# Nanobody design review: pyridoxamine 5'-phosphate oxidase family protein

The target is a pyridoxamine 5'-phosphate oxidase family protein from Chloroflexota, possibly a single domain of it.

Target sequence: MAKMSVEQREAFLATVRLGLLTMLREDGGPTAVPVWFEWDGTAVRVFTGAESLKVKRLQRDPRISLLVVNNVGEPEGWVAFDGSVTIKTEGAIELAERLAERYWDMADPNYEAVLDSWRHGAANLRVLELVPEVIRTG

Starting nanobody, numbered sequentially along the chain: EVQLVESGGGLVQAGGSLRLFCAASGFTARGYEIAWLRQAPGKRREWVALIGVGGTTVYADSVKDRFTISRDNAKNTVSLQMNSLKPEDTAIYFCARLDDGPDILWGQGTQVTVSS

Predicted structure:
């Protein structure tokens, strides 16, 4: 089991990848959903709607693991961020704009129209922010 | 099959009203944000209204106070009541399932034509 150096980890995370966000259900069982995420070298950020199940679950139990794995056809590797999230309102639309640019082809006007809906509903967006307690790699 | 199907479009005189419906199949619409968008000939698609999972509604400035988005969970539909229609509301109207995930599910669209 080879751990990544910090340089290898940062290079791995620079490629656009979905994150698998694992949360705890009320019964204590795990649940996971794919998300867009941003890593700035210190914190992981995900945006979501204020009324989403993600927010409801994380208000009850903020503990998460976010797993990022290689895409099919790439060298094998993964990074996991473990810790507790903070739910924030500030910065949410700005994060959504950065993530849309990263994950979508914004030349497509259909994606731009959806992003505009998020701008108009910006008060209903949230940032899930994690400063990891542990970063695991393999 | 997971899909959205719009209905209720048609021809209406300026000042009139129409109600559009967005029927979801293969999934429960209550669990998702649903938006209405529209596209006039030769123009870019623009957002019109959104209803969130918890029922919060948001409207584009151009339709605020004239259009109302609502959800009927028993019928698994979202509707758009359009009042005081103007010729500039003429467009194909699309519903979309939006979530904070990577995919958007689009309907096929329904034509609304407002005559002067």
């Amino acid at each position: 089991m080879a751990k990544m150096s910090v340089e290898q980890r940062e290079a791995f995370l620079a490629t656009v990848r979905l994150g698998l966000l694992t949360m705890l259900r009320e019964d204590g069982g795990p649940t996971a959903v794919p998300v867009w995420f941003e890593w700035d070298g210190t914190a992981v950020r995900v945006f979501t709607g204020a009324e989403s199940l993600k927010v409801k679950r994380l208000q009850r139990d903020p503990r998460i693991s976010l797993l990022v794995v290689n895409n099919v056809g790439e060298p094998e590797g993964w990074v996991a961020f473990d810790g507790s999230v903070t739910i924030k309102t500030e910065g949410a639309i700005e994060l959504a704009e950065r993530l849309a640019e990263r994950y979508w082809d914004m030349a497509d006007p259909n994606y731009e129209a959806v992003l505009d809906s998020w701008r108009h509903g910006a008060a209903n967006l949230r940032v899930l922010e994690l400063v990891p307690e542990v970063i695991r790699t393999g | 099959e997971v899909q959205l199907v719009e209905s209720g479009g048609g021809l209406v005189q300026a000042g009139g009203s129409l109600r559009l419906f967005c029927a979801a199949s293969g999934f429960t619409a209550r669990g998702y944000e649903i938006a209405w968008l529209r596209q006039a000939p030769g123009k870019r698609r623009e957002w019109v209204a959104l209803i969130g999972v918890g029922g919060t509604t948001v409207y584009a400035d151009s339709v605020k106070d004239r259009f109302t988005i609502s959800r009927d969970n028993a019928k698994n539909t979202v509707s758009l009541q359009m009042n005081s229609l103007k010729p500039e509301d003429t467009a194909i109207y699309f519903c979309a399932r939006l979530d904070d995930g990577p995919d958007i599910l689009w309907g096929q669209g329904t034509q609304v034509t407002v005559s002067s």

All structures and outcomes here are computed predictions, not laboratory measurements.

## 1. Binder position 58

The CDR2 swap p.Val58Phe makes no real difference to the calculation. Valine rests against target His120 and Gly121, both helical, while the longer phenylalanine keeps Gly121 and reaches Asn124 in place of His120. This looks like an even trade, and valine stays.

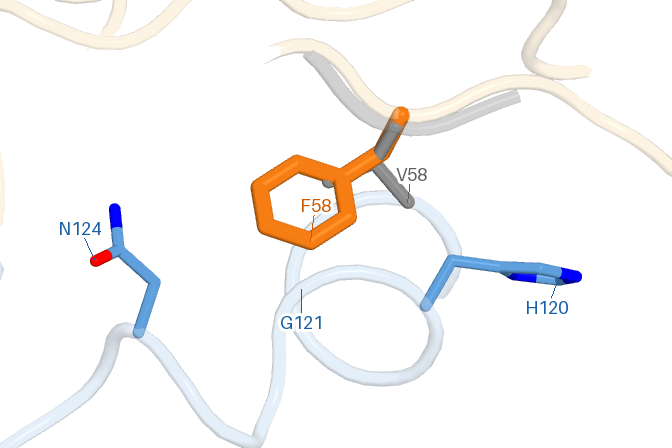
The swap p.Val58Phe near target His120, Gly121 and Asn124, with the old side chain gray, the new one orange and target residues blue. These views use one predicted model apiece and draw its polar contacts as dashes; the description keeps to bonds found in a majority of the models.

## 2. Binder position 50

With p.Leu50Phe in CDR2, the calculation shows no preference. Leucine only grazes target Ser117, and phenylalanine finds no lasting partner. The position seems to contribute little either way, so the starting design stands.

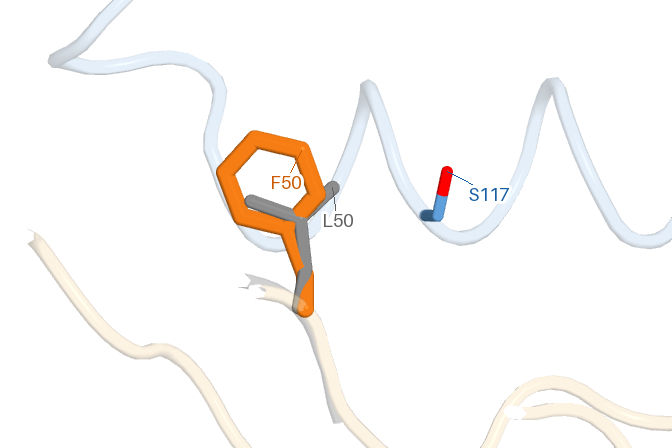
The swap p.Leu50Phe beside target Ser117.

## 3. Binder position 102

The CDR3 swap p.Pro102Val is strongly favored by the calculation. Proline lies against target Trp36 and makes a backbone hydrogen bond to target Trp104. Valine keeps Trp36 and adds Leu18, Pro34 and Val35, while the backbone bond to Trp104 now comes from binder Gly101.

A branched hydrocarbon suits this nonpolar patch, and removing the proline ring may also let the loop settle more closely. This becomes the best design so far.

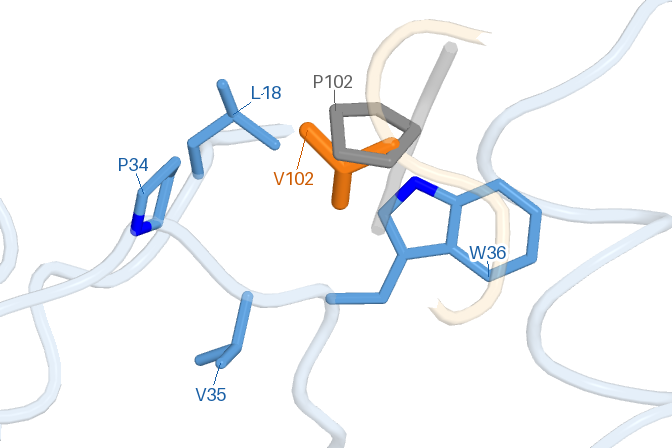
The swap p.Pro102Val with target Leu18, Pro34, Val35 and Trp36.

## 4. Binder positions 52, 54, 56 and 101

This step combines p.Gly52Asp, p.Gly54Asp and p.Thr56Tyr in CDR2 with p.Gly101Phe in CDR3, and the calculation strongly disfavors it. Previously, binder Gly52 brushed target Glu51, Gly54 and Thr56 hydrogen-bonded to it, and Gly101 bonded to target Trp104.

The variant cannot be placed reliably, so its contacts are unknown. Acidic groups beside a glutamate and bulky rings in place of small residues are both plausible problems, but no swap can be singled out. All are dropped.

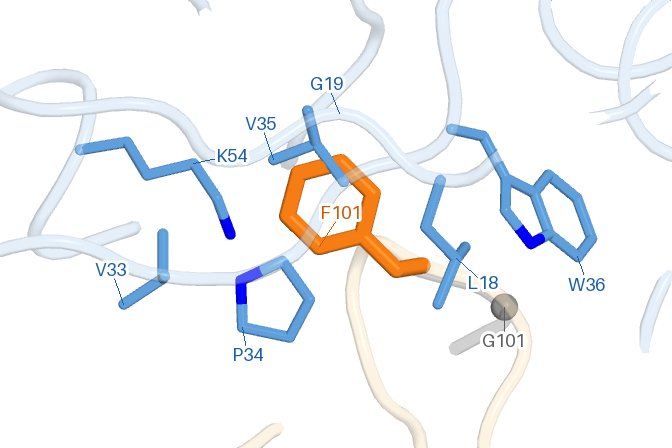
The swap p.Gly101Phe, laid onto the earlier design's pose, near target Leu18, Pro34, Val35, Trp36 and Lys54.

## 5. Binder position 55

The calculation is indifferent to p.Gly55Asp in CDR2. Both residues make only glancing contact with target Glu51, so the added charge may point far enough away to avoid repulsion. Glycine is retained.

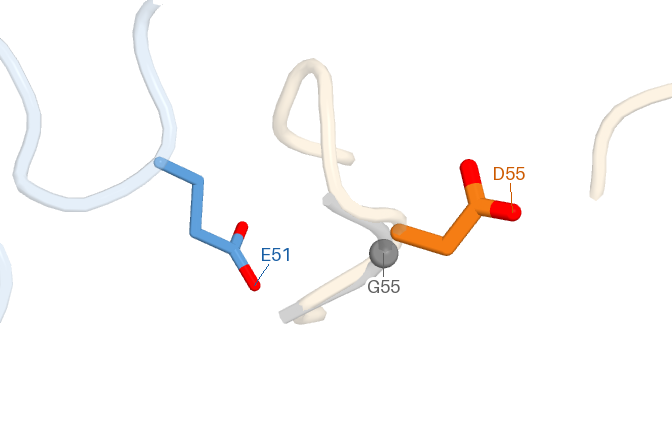
The swap p.Gly55Asp next to target Glu51.

## 6. Binder position 104

In CDR3, p.Ile104Phe is heavily disfavored. Isoleucine nestles against target Trp104, Tyr111 and Val114, whereas phenylalanine keeps only Val114. Binder Asp100 also loses its hydrogen bond and packing with target Thr48, and binder Val58 leaves target Gly121.

The ring is just as hydrophobic but probably the wrong shape, shifting the binder enough to disturb distant contacts. Isoleucine stays.

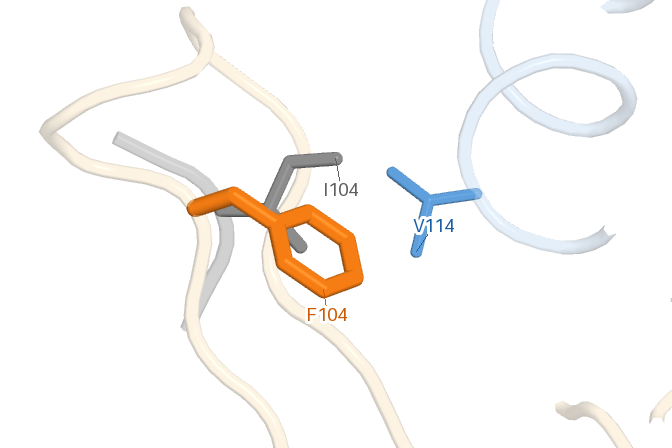
The swap p.Ile104Phe beside target Val114, with the old binder laid onto the new pose.

## 7. Binder position 100

The calculation strongly disfavors p.Asp100Asn in CDR3. Aspartate sits against target strand residues Phe47 and Thr48, hydrogen-bonds to Thr48 and forms a salt bridge with target Lys54. Asparagine preserves the packing but loses both polar interactions.

Because the side chains are nearly the same size, the result points to the charged carboxylate as the important feature. Aspartate is kept.

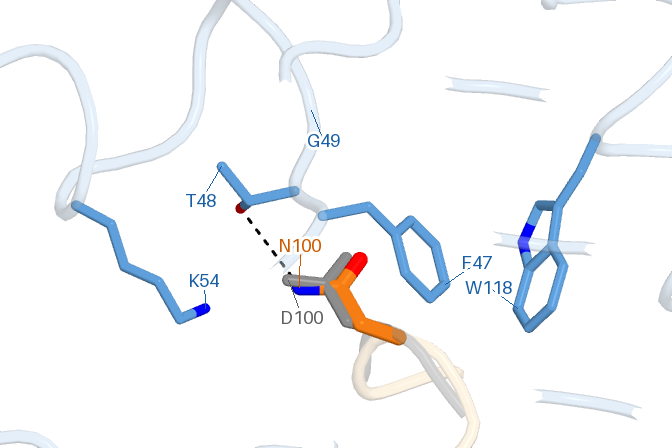
The swap p.Asp100Asn among target Phe47, Thr48, Gly49, Lys54 and Trp118.

## 8. Binder position 54

The CDR2 swap p.Gly54Ser is disfavored by the calculation. Glycine's backbone hydrogen bond to target Glu51 gives way to simple packing. Binder Trp47 gains packing and a hydrogen bond with target Asp116, but binder Asp99, Asp100 and Val58 lose hold of target Lys54, Phe47 and Gly121, respectively.

The loop may need a backbone shape that glycine adopts most easily, and the swap is set aside.

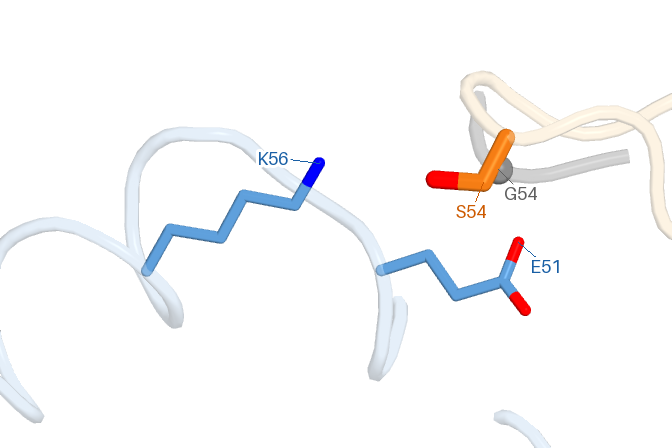
The swap p.Gly54Ser near target Glu51 and Lys56.

## 9. Binder positions 54, 59, 101 and 102

Together, p.Gly54Asn and p.Tyr59Phe in CDR2 and p.Gly101Ala and p.Val102His in CDR3 are disfavored. Binder Asn54 and Thr56 make no hydrogen bond to target Glu51, and Phe59 lacks tyrosine's faint touch on target His120. Ala101 trades the bond to target Trp104 for packing on Trp36, Phe47 and Trp118. His102 keeps target Leu18 and Pro34 but gives up Val35 and Trp36.

Binder Leu98 gains a backbone bond to target Trp118, while the salt bridge from binder Asp99 disappears. With both loops altered, the cause cannot be assigned, and nothing carries forward.

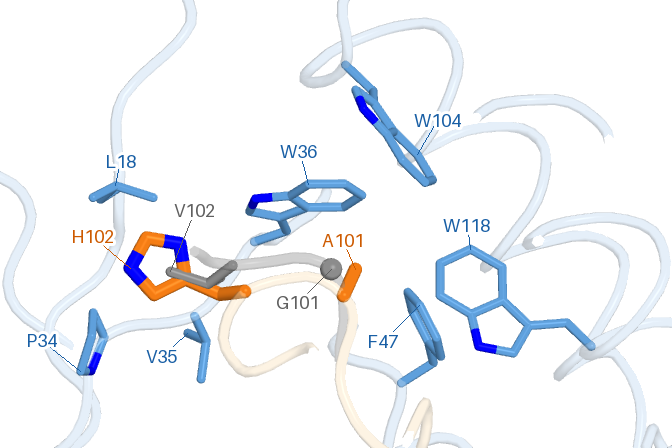
The swaps p.Val102His and p.Gly101Ala with target Leu18, Pro34, Val35, Trp36, Phe47, Trp104 and Trp118.

## 10. Binder position 101

The calculation disfavors p.Gly101Tyr in CDR3. Tyrosine reaches target Pro34, Val35 and Lys54, but glycine's backbone bond to target Trp104 is gone. Binder Asp103 gains a hydrogen bond to target Tyr111, while binder Asp99 loses its salt bridge and Val53 leaves target Glu51.

Fitting a side chain here seems to cost more than the new packing repays. Glycine remains.

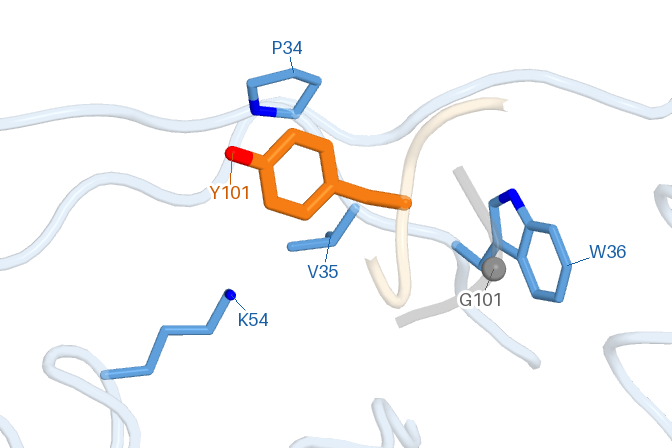
The swap p.Gly101Tyr near target Pro34, Val35, Trp36 and Lys54, with the old binder laid onto the new pose.

## 11. Binder positions 54, 55, 56 and 98

The set p.Gly54Lys, p.Gly55Leu and p.Thr56Ile in CDR2, with p.Leu98Ile in CDR3, is strongly disfavored. Yet binder positions 53 through 56 all make backbone hydrogen bonds to target Glu51. Ile56 also reaches target Asn124, and Ile98 adds target Trp118 to leucine's contact with Val114.

The contacts do not explain the result. Loop strain or the loss of threonine's hydroxyl could contribute, but neither is isolated. The set is discarded.

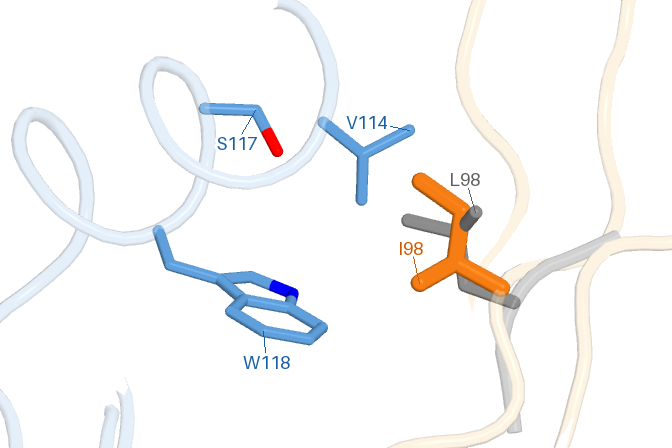
The swap p.Leu98Ile with target Val114, Ser117 and Trp118.

## 12. Binder position 98

On its own, p.Leu98Tyr in CDR3 is neither favored nor disfavored. Leucine touches target Val114, while tyrosine extends along that helix to Ser117 and Trp118 and hydrogen-bonds to Ser117. Binder Asp100 meanwhile loses its packing on target Phe47, which may offset the gain. The best design so far keeps leucine.

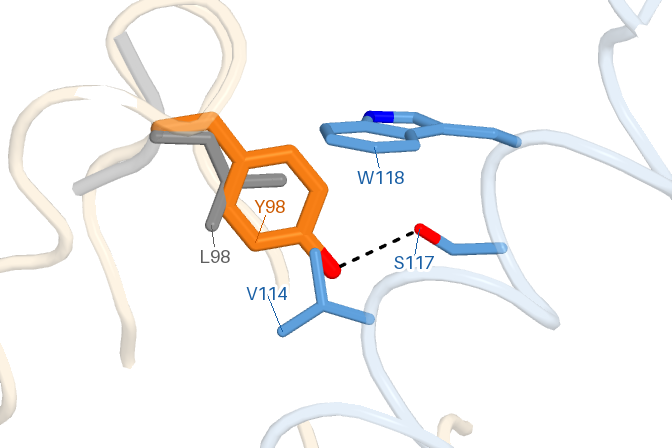
The swap p.Leu98Tyr along target Val114, Ser117 and Trp118.

## 13. Binder position 53

The calculation favors p.Val53Pro in CDR2. Both residues lie against target Glu51. Binder Trp47 gains packing and a hydrogen bond with target Asp116, and binder Asp99 loses its salt bridge to target Lys54.

Those same shifts accompany the disfavored swap in step 8, so they are a poor explanation. More plausibly, the compact proline steadies the loop in a shape that suits Glu51. It joins Val102 in the best design so far.

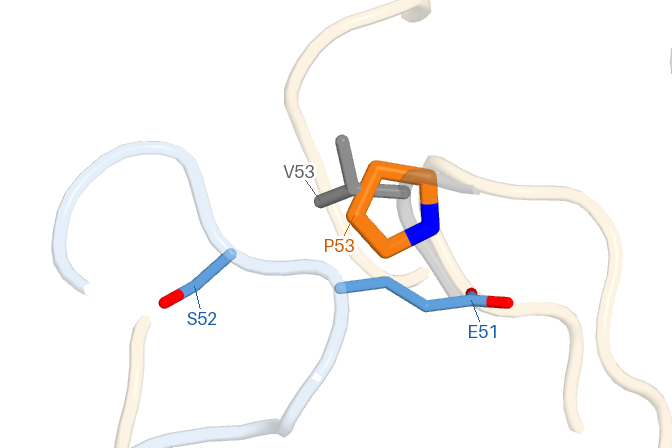
The swap p.Val53Pro beside target Glu51 and Ser52.

## 14. Binder positions 31, 52, 58 and 98

Combining p.Gly31Asp in CDR1, p.Gly52Ala and p.Val58Ile in CDR2, and p.Leu98Tyr in CDR3 gives a design the calculation favors. Asp31 reaches target Leu53, where glycine had no stable contact, and Ala52 turns a light touch on target Glu51 into packing. Ile58 keeps valine's partners, target His120 and Gly121. Tyr98 again spans target Val114, Ser117 and Trp118, hydrogen-bonding to Ser117.

Binder Asp99 regains its salt bridge, while binder Glu33 loses a hydrogen bond to target Trp118 and binder Trp47 leaves target Asp116. Tyr98 was neutral alone in an earlier background, and the others are untested singly, so the credit belongs to the group. All four carry forward.

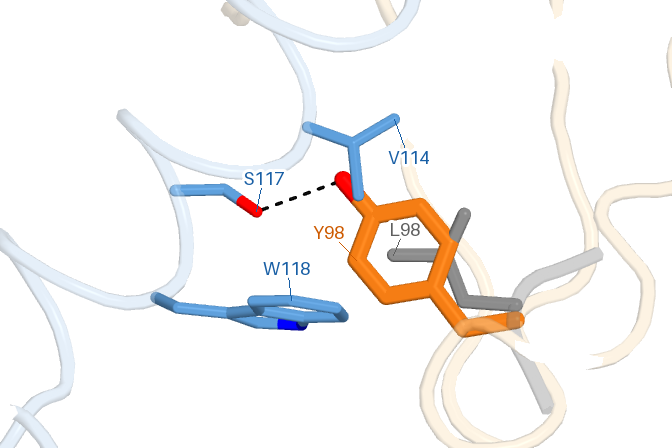
The swap p.Leu98Tyr, one of this step's changes, with target Val114, Ser117 and Trp118.

## 15. Binder position 101

In CDR3, p.Gly101Asp is disfavored by the calculation. Aspartate only skims target Lys54, forming no salt bridge. The backbone bond to target Trp104 is lost, as with alanine and tyrosine, and binder Asp100 slips off target Phe47. This suggests that the backbone fit matters more than side-chain chemistry here, and glycine stays.

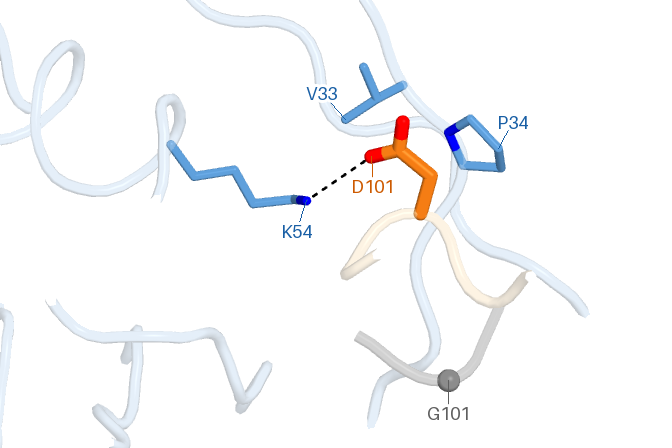
The swap p.Gly101Asp near target Val33, Pro34 and Lys54, with the old binder laid onto the new pose.

## 16. Binder position 59

The CDR2 swap p.Tyr59Leu leaves the calculation essentially unmoved. Tyrosine's marginal contact with target His120 disappears, as does binder Ile58's packing on target Gly121. Neither seems essential, and the best design so far is unchanged.

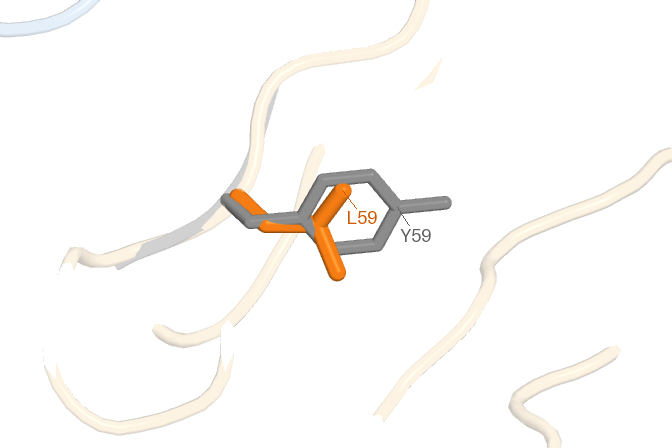
The swap p.Tyr59Leu, with no target residue close enough to be drawn.

## 17. Binder position 56

The calculation disfavors p.Thr56Trp in CDR2. Tryptophan exchanges threonine's hydrogen bond to target Glu51 for packing on Gly121 and Asn124. Binder Gly55 also loses its backbone bond to Glu51, and Ile58 comes away from Gly121. A small hydroxyl-bearing residue appears to serve the glutamate better than a large ring, so threonine is retained.

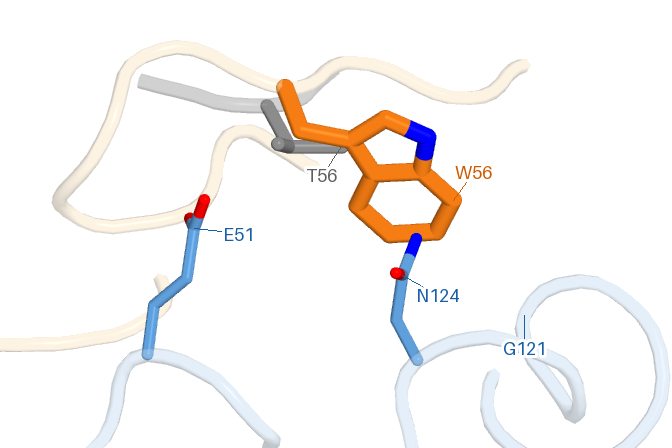
The swap p.Thr56Trp with target Glu51, Gly121 and Asn124.

## 18. Binder position 53

The CDR2 swap p.Pro53Leu is strongly disfavored. Leucine extends beyond target Glu51 to target Ser52 and Leu53, but binder Ala52 and Gly55 lose their packing and backbone bond, respectively, with Glu51. Binder Asp100 also leaves target Phe47. The longer, less constrained residue probably unsettles the loop, and proline stays.

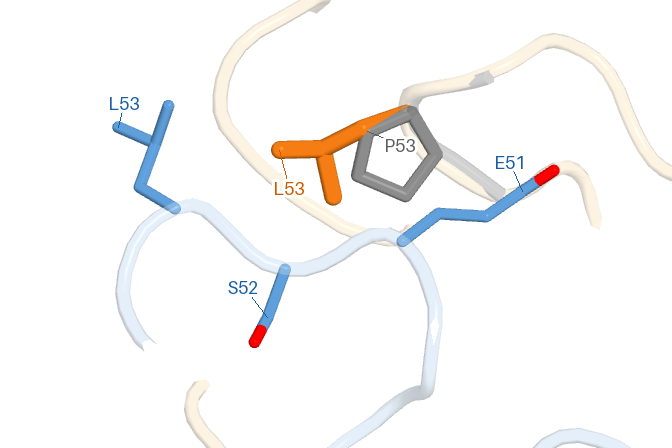
The swap p.Pro53Leu with target Glu51, Ser52 and Leu53.

## The resulting design and what the target wants

The overall best comes from step 14 and carries p.Gly31Asp, p.Gly52Ala, p.Val53Pro, p.Val58Ile, p.Leu98Tyr and p.Pro102Val. The calculation strongly favors it over the start and predicts its interface with confidence.

Final sequence: EVQLVESGGGLVQAGGSLRLFCAASGFTARDYEIAWLRQAPGKRREWVALIAPGGTTIYADSVKDRFTISRDNAKNTVSLQMNSLKPEDTAIYFCARYDDGVDILWGQGTQVTVSS

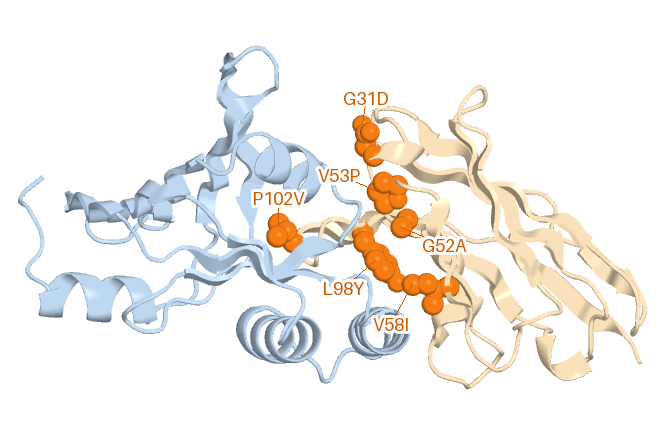
The whole final complex, with the target pale blue, the binder pale orange and side chains that differ from the start as orange spheres.

In CDR3, the predictions favor a carboxylate at binder position 100 for target Thr48 and Lys54, and glycine at 101 for the backbone bond to target Trp104. They favor branched aliphatic residues nearby: valine at 102 on the target's Leu18, Pro34, Val35 and Trp36, and isoleucine at 104 against its Trp104.

Around target Glu51, they favor a compact CDR2, with proline at binder position 53, glycine at 54 and threonine at 56. The target's helical face from Pro109 to Gly121 meets binder framework residues Leu37, Arg44, Arg45, Trp47 and Trp106, which are untested, along with Ile58 and Tyr98. Binder positions 50, 55, 58, 59 and 98 each tolerate the single swap tried there.

The predictions argue against neutralizing binder Asp100, replacing Gly54 or Gly101, or adding bulk at 53, 56 or 104. On this target, extra contacts tend not to pay when they displace the polar interactions with Glu51, Thr48, Lys54 or Trp104.